# Replacements in a nanobody against an actinomycete ester cyclase

The target is an ester cyclase from Actinomycetes: MHADFRNHTASPGQSPGRDGVRVATEALHAAFSDFQVELLHCIGADDVVSTHKVFRGRHTGEWFGVPASGRPVEFAIMDITRYRDGLMVEHWAVADALTLLHQTGALG

The starting nanobody, numbered sequentially rather than by an antibody scheme: QVQLQESGGGLVQAGGSLRLSCAASGNIDSNYYVGWYRQAPGKEREFVAGIIDTTTYYADSVKGRFTISRDNAKNTVYLQMNSLKPEDTAVYYCAALELHTLLQYWGQGTQVTVSS

Computed backbone of the complex, before any changes:
Amino acid sequence: MHADFRNHTASPGQSPGRDGVRVATEALHAAFSDFQVELLHCIGADDVVSTHKVFRGRHTGEWFGVPASGRPVEFAIMDITRYRDGLMVEHWAVADALTLLHQTGALG
Amino acid sequence: QVQLQESGGGLVQAGGSLRLSCAASGNIDSNYYVGWYRQAPGKEREFVAGIIDTTTYYADSVKGRFTISRDNAKNTVYLQMNSLKPEDTAVYYCAALELHTLLQYWGQGTQVTVSS
């Protein structure tokens, strides 16, 4: 499974994660250029896929209220996605937000 | 969904103090970074102070004068601003970042004006 895998669905009963994930993804693409993704691990079992990815880019747009710094960014995301009928139905993700906050200067 | 509302802004003389409040409509627990940012007219928005759990961060320009704190029972984050200077005049925004999704939430801002 490639690191360009996009999350477009959430399970019933989970908060509006699908819209939230889309909004967060769009904000990342607006703020960072030359985005590259390295897939470190991809593990599948039954209807579930888990990935461990490293995102790399350059801080060339505003992100989280902080103007572009021109600095490189590199941070990890791990996720778990459940599929049904070839479509994503559930998604969980953890991003290394503290590293990203430091790299962009969002913490000064 | 999290909605943030700032309050406590106003006009104050240089050397005075204000306390800003950021009340959240959703539960903002240890999975959220919460920060204060400010923007003066014609300038870019800049970091003021932030908190993750119990760890706090401050811009150099406010260190020693401003204190960020969190009251989990009230679901509220505070910015105590002491020894205010005219240079602190700005619209102050509360912002939250959901750490696992990177989803951003912003308040509408509160004006702080420091007169000499």

All structures and outcomes described here are computed predictions, not experimental measurements.

Step 1. With L99M and L103G, both in CDR3, the binder is expected to bind about as tightly as the starting design. Binder L99 rests on target A97, and the longer methionine also reaches target L98 and L101. Glycine at 103 gives up the leucine's contact with target V23 and only grazes target S11. Elsewhere, binder T101 gains a hydrogen bond to target S11, while binder L102 loses contact with target F75. Gains and losses may cancel, and the starting design remains the best design so far.

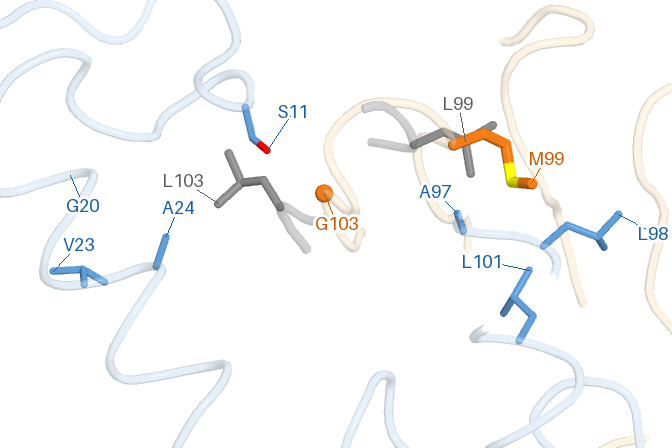
L99M and L103G with target S11, V23, A97, L98 and L101, with old side chains in gray, new ones in orange and target residues in blue. Only one of the repeated predictions is pictured each time, with dashes for its possible hydrogen bonds; the description keeps to bonds found in a majority of the models.

Step 2. Upon the replacements Y33W in CDR1 and A96P in CDR3, the complex is predicted to form far less readily, and the binder cannot be placed reliably. Binder Y33 lies against a hydrophobic cluster of target F64, L101 and L107, whereas binder A96 only brushes F64. Tryptophan may be too bulky for the cluster, or proline may distort the base of CDR3. Both replacements are dropped.

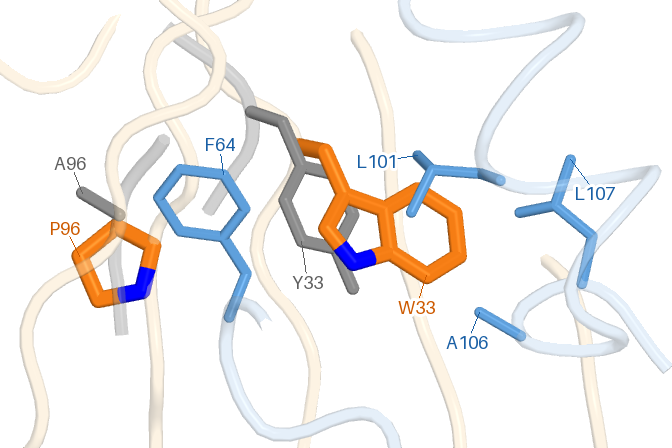
Y33W and A96P with target F64, L101, A106 and L107.

Step 3. With A95Y and L97K in CDR3, predicted binding goes down sharply, leaving no dependable model of the complex. Binder A95 sits against target F64, and binder L97 against target W63, F64 and L101. Tyrosine demands much more room than alanine, and lysine brings a charge to a nonpolar surface. Either could explain the loss, and neither is kept.

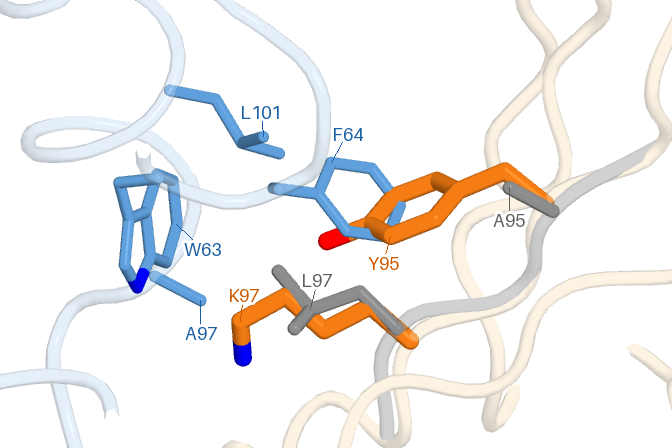
L97K and A95Y, laid onto the earlier pose, with target W63, F64, A97 and L101.

Step 4. The CDR3 pair A96T and L97R seems, in the prediction, to hurt binding severely, and the binder's position becomes uncertain. Threonine replaces an alanine that hardly meets the target, while arginine replaces the leucine lying on target W63, F64 and L101. The parallel with lysine suggests that this patch accepts a positive charge poorly, although the threonine may contribute. The pair is discarded.

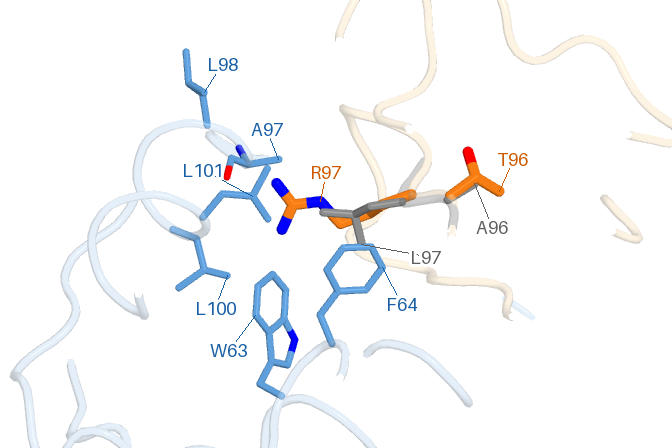
L97R and A96T, laid onto the earlier pose, with target W63, F64 and L101.

Step 5. With L99V and H100V in CDR3, the binder is expected to bind less tightly. Valine at 99 preserves the contact with target A97. Binder H100 lies on target V94 and forms a main-chain hydrogen bond with target A95, whereas V100 does neither and touches target T9 instead. Since valine has the same backbone groups as histidine, the missing bond suggests that the loop has shifted away from the target strand. The starting design is retained.

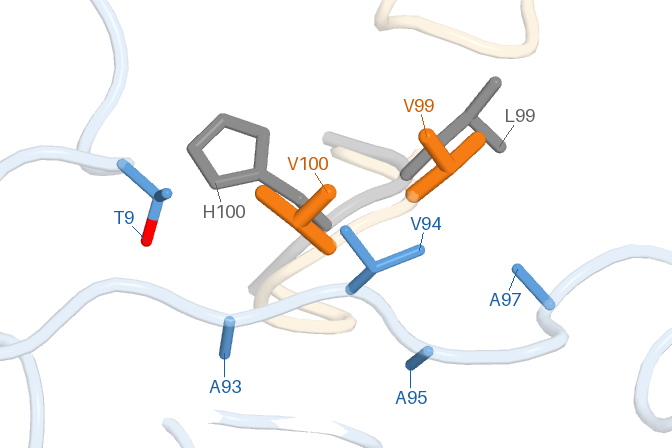
H100V and L99V with target T9, V94, A95 and A97.

Step 6. Upon introducing E98I and L103P into CDR3, the modelled complex forms far less readily and has no reliable geometry. Binder E98 has no persistent target contact to lose, and binder L103 touches target V23. Because that contact is lost in step 1 without a net penalty, proline's backbone restriction or the removal of the glutamate is a likelier cause. Neither replacement is carried forward.

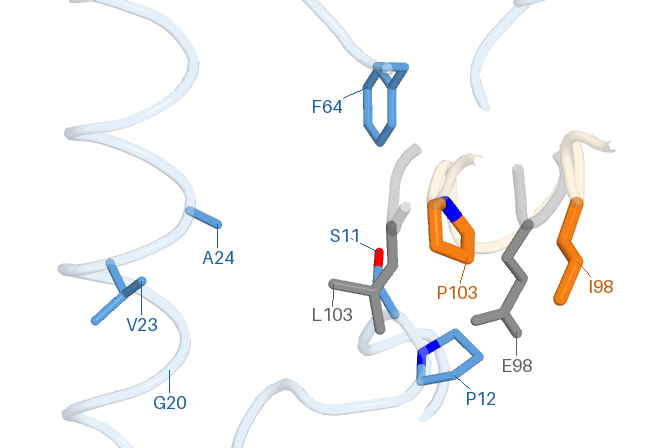
L103P and E98I with target S11, P12, G20, V23 and A24.

Step 7. With I52L in CDR2 and A95N in CDR3, predicted binding falls steeply, and no trustworthy placement emerges. Binder I52 only skims target L98 and L101, and leucine keeps its size and hydrophobicity. Asparagine at 95 is the larger chemical change, setting a polar amide where a methyl group meets target F64. That makes it the more plausible cause, but the two are not separated, and both are dropped.

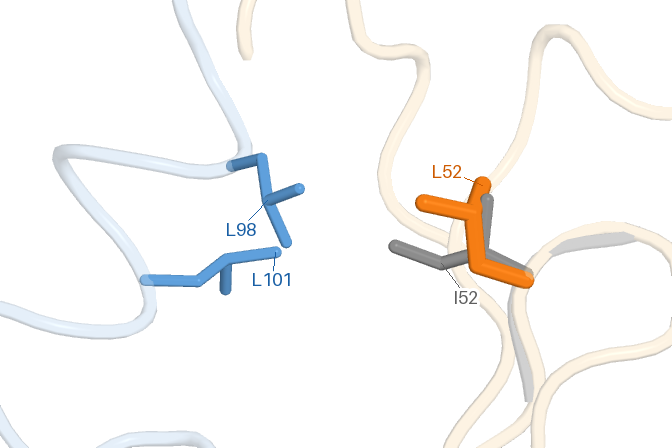
I52L, laid onto the earlier pose, with target L98 and L101.

Step 8. Y33A in CDR1 together with Y57D in CDR2 appears to hurt predicted binding. Alanine at 33 no longer reaches target F64, L101 or L107. Aspartate at 57 forfeits the tyrosine's contact with target L107 and lies near target E26, a charge of the same sign. The binder's framework also lets go in places: Y37 loses its hydrogen bond to the backbone of target A106, and E44 and R45 leave target P67 and G65. The two rings may therefore help seat the whole nanobody, and both tyrosines stay.

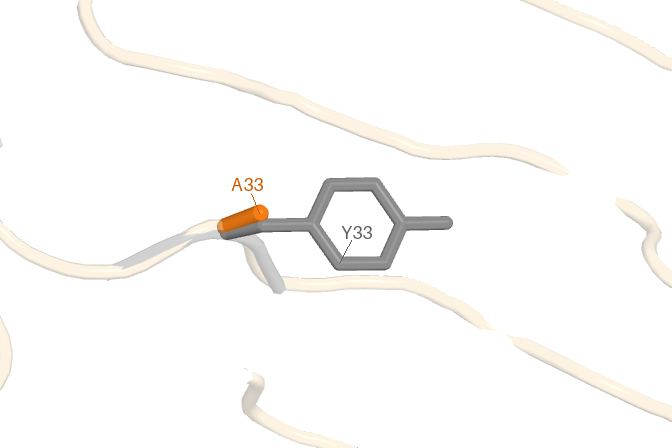
Y33A, with the earlier binder laid onto the new pose and no target residue near enough to draw.

Step 9. With Y33N in CDR1 and T101S in CDR3, the binder is expected to bind far less tightly, and its placement is unresolved. Asparagine is a small, polar substitute for the ring that covers target F64, L101 and L107. Binder T101 makes only glancing contact with target A24, so trimming it to serine removes little from the interface. The lost ring is the likelier explanation, and the pair is set aside.

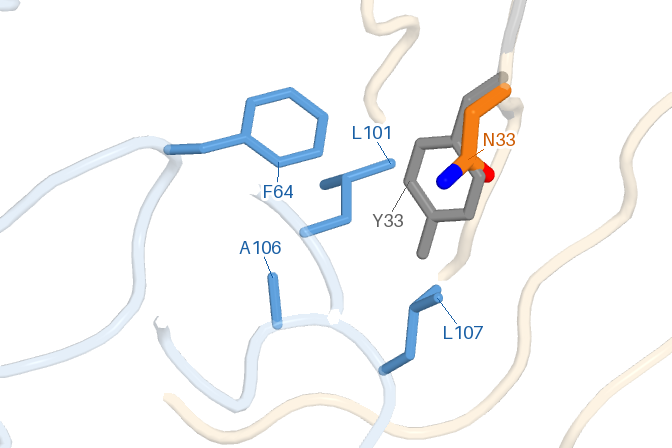
Y33N, laid onto the earlier pose, with target F64, L101, A106 and L107.

Step 10. Upon the CDR3 replacements L97N and L99T, the complex is predicted to form far less readily, without any convincing arrangement. Both exchange leucine for a smaller polar residue, the first against target W63, F64 and L101 and the second against target A97. Asparagine is uncharged, so the results at binder position 97 may reflect a need for hydrophobic bulk as well as an aversion to charge. The starting design still stands.

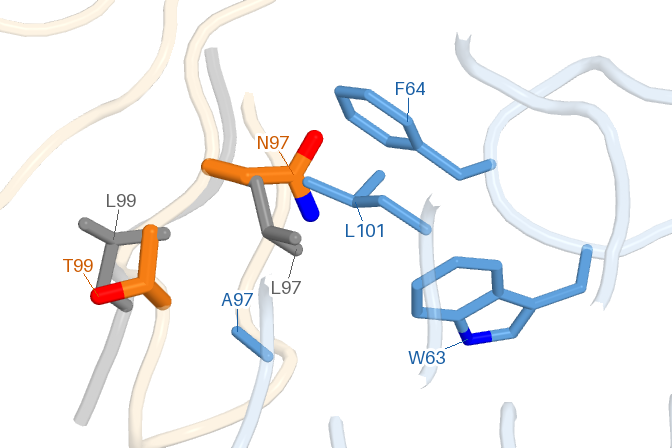
L97N and L99T, laid onto the earlier pose, with target W63, F64, A97 and L101.

Step 11. With N27A in CDR1 and T101Y in CDR3, predicted binding goes up. Where threonine only grazes target A24, binder Y101 fits among target N7, T9, V21, H91 and A93. It forms hydrogen bonds with N7, T9 and H91, and with the backbone of H91 and A93. Tyrosine suits such a mixed site because it combines a broad ring with a polar hydroxyl. Binder A27 also touches target P12, where asparagine has no steady contact. The tyrosine probably supplies most of the gain, and both replacements enter the best design so far.

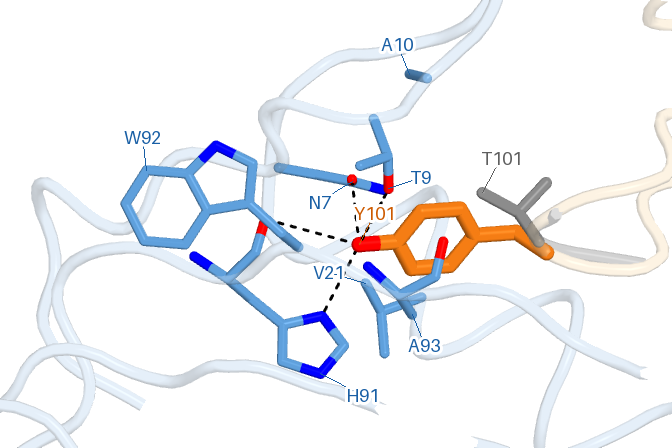
T101Y with target N7, T9, V21, H91 and A93.

Step 12. Y33F in CDR1 combined with L99P in CDR3 seems to help predicted binding. Phenylalanine keeps the contacts with target F64, L101 and L107, so the hydroxyl appears dispensable. Binder P99 gives up leucine's contact with target A97 and forms a main-chain hydrogen bond with target A95, necessarily through its carbonyl oxygen. Binder H100 meanwhile trades its contact with target V94 for a hydrogen bond to the backbone of target A93. Proline may hold the loop in a shape that suits this strand, although its effect is not isolated. Both replacements are carried forward.

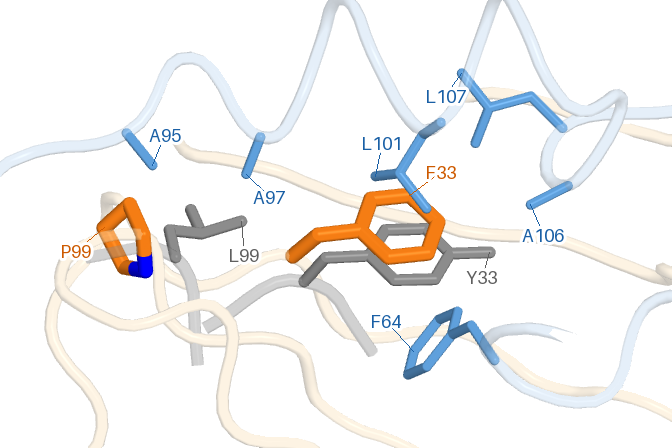
Y33F and L99P with target F64, A95, A97, L101 and L107.

Step 13. With A95S and Q104F in CDR3, the binder is expected to bind far less tightly than the best design so far, and it finds no dependable position. Both original residues touch target F64. Serine adds a hydroxyl beside that ring, and phenylalanine may crowd it. Tyrosine, asparagine and serine at binder position 95 all accompany large losses, which suggests a preference for a small nonpolar residue. Neither replacement is kept.

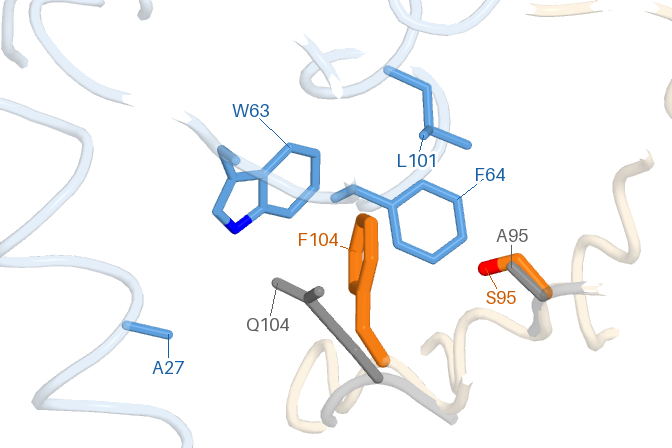
Q104F and A95S, laid onto the earlier pose, with target W63, F64 and L101.

Step 14. Upon the CDR3 replacements A96L and L103M, the modelled complex forms more readily. Leucine at 96 only brushes target F64, just as alanine does. Binder L103, by now resting on target G20 and A24, gives way to a methionine that retains only the A24 contact. The contacts do not explain the gain, which might arise from better packing within the loop. This variant becomes the best design so far.

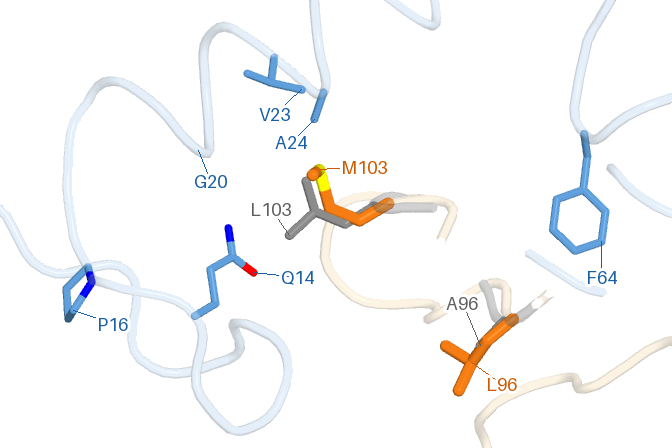
L103M and A96L with target G20, V23, A24 and F64.

Step 15. With H100L and Y101W in CDR3, predicted binding drops sharply, and the complex cannot be modelled with confidence. Binder H100 touches target T9 and hydrogen-bonds to the backbone of target A93, and leucine has no polar side-chain group to offer there. Tryptophan is larger than binder Y101 and lacks its hydroxyl, so it may fit poorly among target N7, T9, V21, H91 and A93. Histidine and tyrosine are retained.

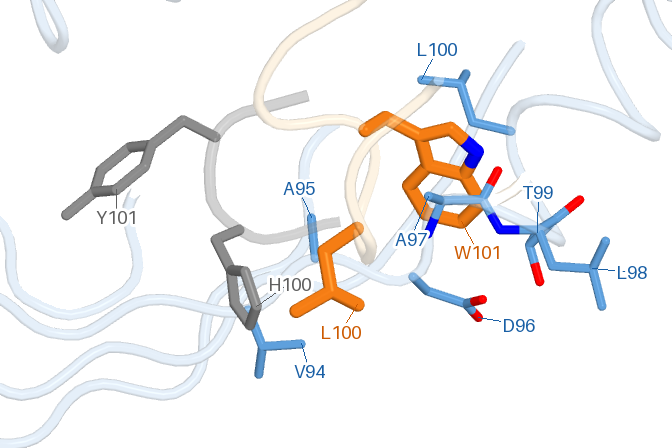
Y101W and H100L, laid onto the earlier pose, with target V94, A95, D96 and A97.

Step 16. The CDR3 pair E98L and Y105T appears to hurt predicted binding greatly, leaving the binder's orientation in doubt. Binder E98 scarcely touches target S11, and binder Y105 has no stable target contact, so the contacts offer no explanation. As in step 6, a hydrophobic residue replaces the glutamate, which may matter to the loop's own conformation. Both replacements are dropped.

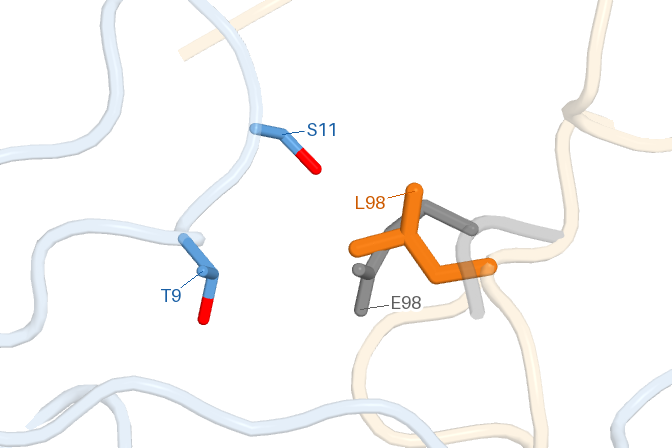
E98L, laid onto the earlier pose, with target T9 and S11.

Step 17. With L102R and Y105W in CDR3, the binder is expected to bind far less tightly, and no reliable complex results. Binder L102 occupies a hydrophobic pocket lined by target L28, F75, A95 and A97, where arginine's charge would probably be costly to bury. Tryptophan replaces a tyrosine with no steady target contact, though an indirect effect remains possible. The pair is not adopted.

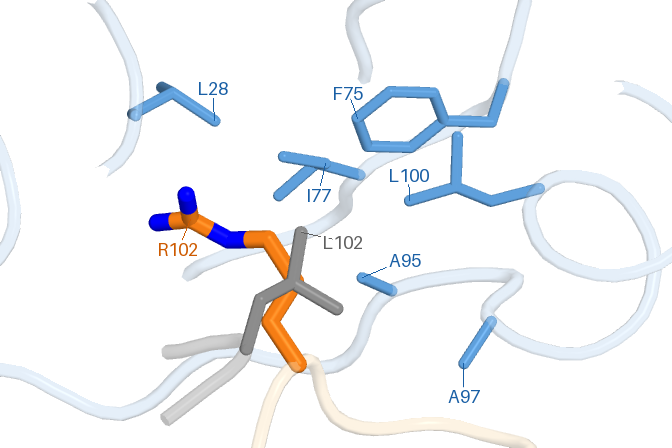
L102R with target L28, F75, A95 and A97.

The best design overall is that of step 14, which carries N27A, Y33F, A96L, L99P, T101Y and L103M. It is predicted to bind far better than the starting design, with a confidently modelled interface.

Its sequence is: QVQLQESGGGLVQAGGSLRLSCAASGAIDSNYFVGWYRQAPGKEREFVAGIIDTTTYYADSVKGRFTISRDNAKNTVYLQMNSLKPEDTAVYYCALLEPHYLMQYWGQGTQVTVSS

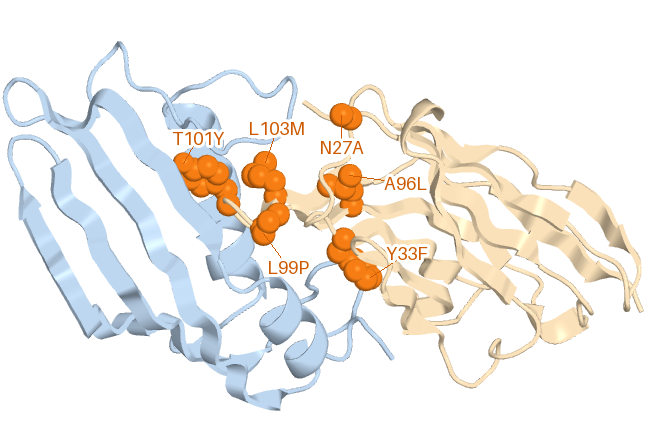
The whole final complex, with the target in pale blue, the binder in pale orange and side chains that differ from the start as orange spheres.

For this target, the predictions favor close nonpolar contact around its F64, L101 and L107. On the binder, that means phenylalanine or tyrosine at 33, alanine at 95 and leucine at 97, with Y57 and Q104 alongside. Binder framework residues Y37, E44, R45, F47 and W106, none of them varied, extend the interface over the target loops spanning F64 to P67 and A106 to G108.

Along the target strand from H91 to A95, they favor hydrogen bonding from binder P99, H100 and Y101, with the tyrosine ring filling the site by target N7, T9 and V21. They also favor leucine at binder position 102 for the pocket by target L28 and F75, and the pairing of binder L96 with M103.

The replacements to avoid on the binder are charged or polar residues at 97, arginine at 102, larger or polar residues at 95, small residues or tryptophan at 33, and aliphatic residues at 98 or 100. Proline is favored at 99 but appears only in much poorer variants at 96 and 103. Because every step changes two residues, these preferences are inferred from pairs rather than established for single positions.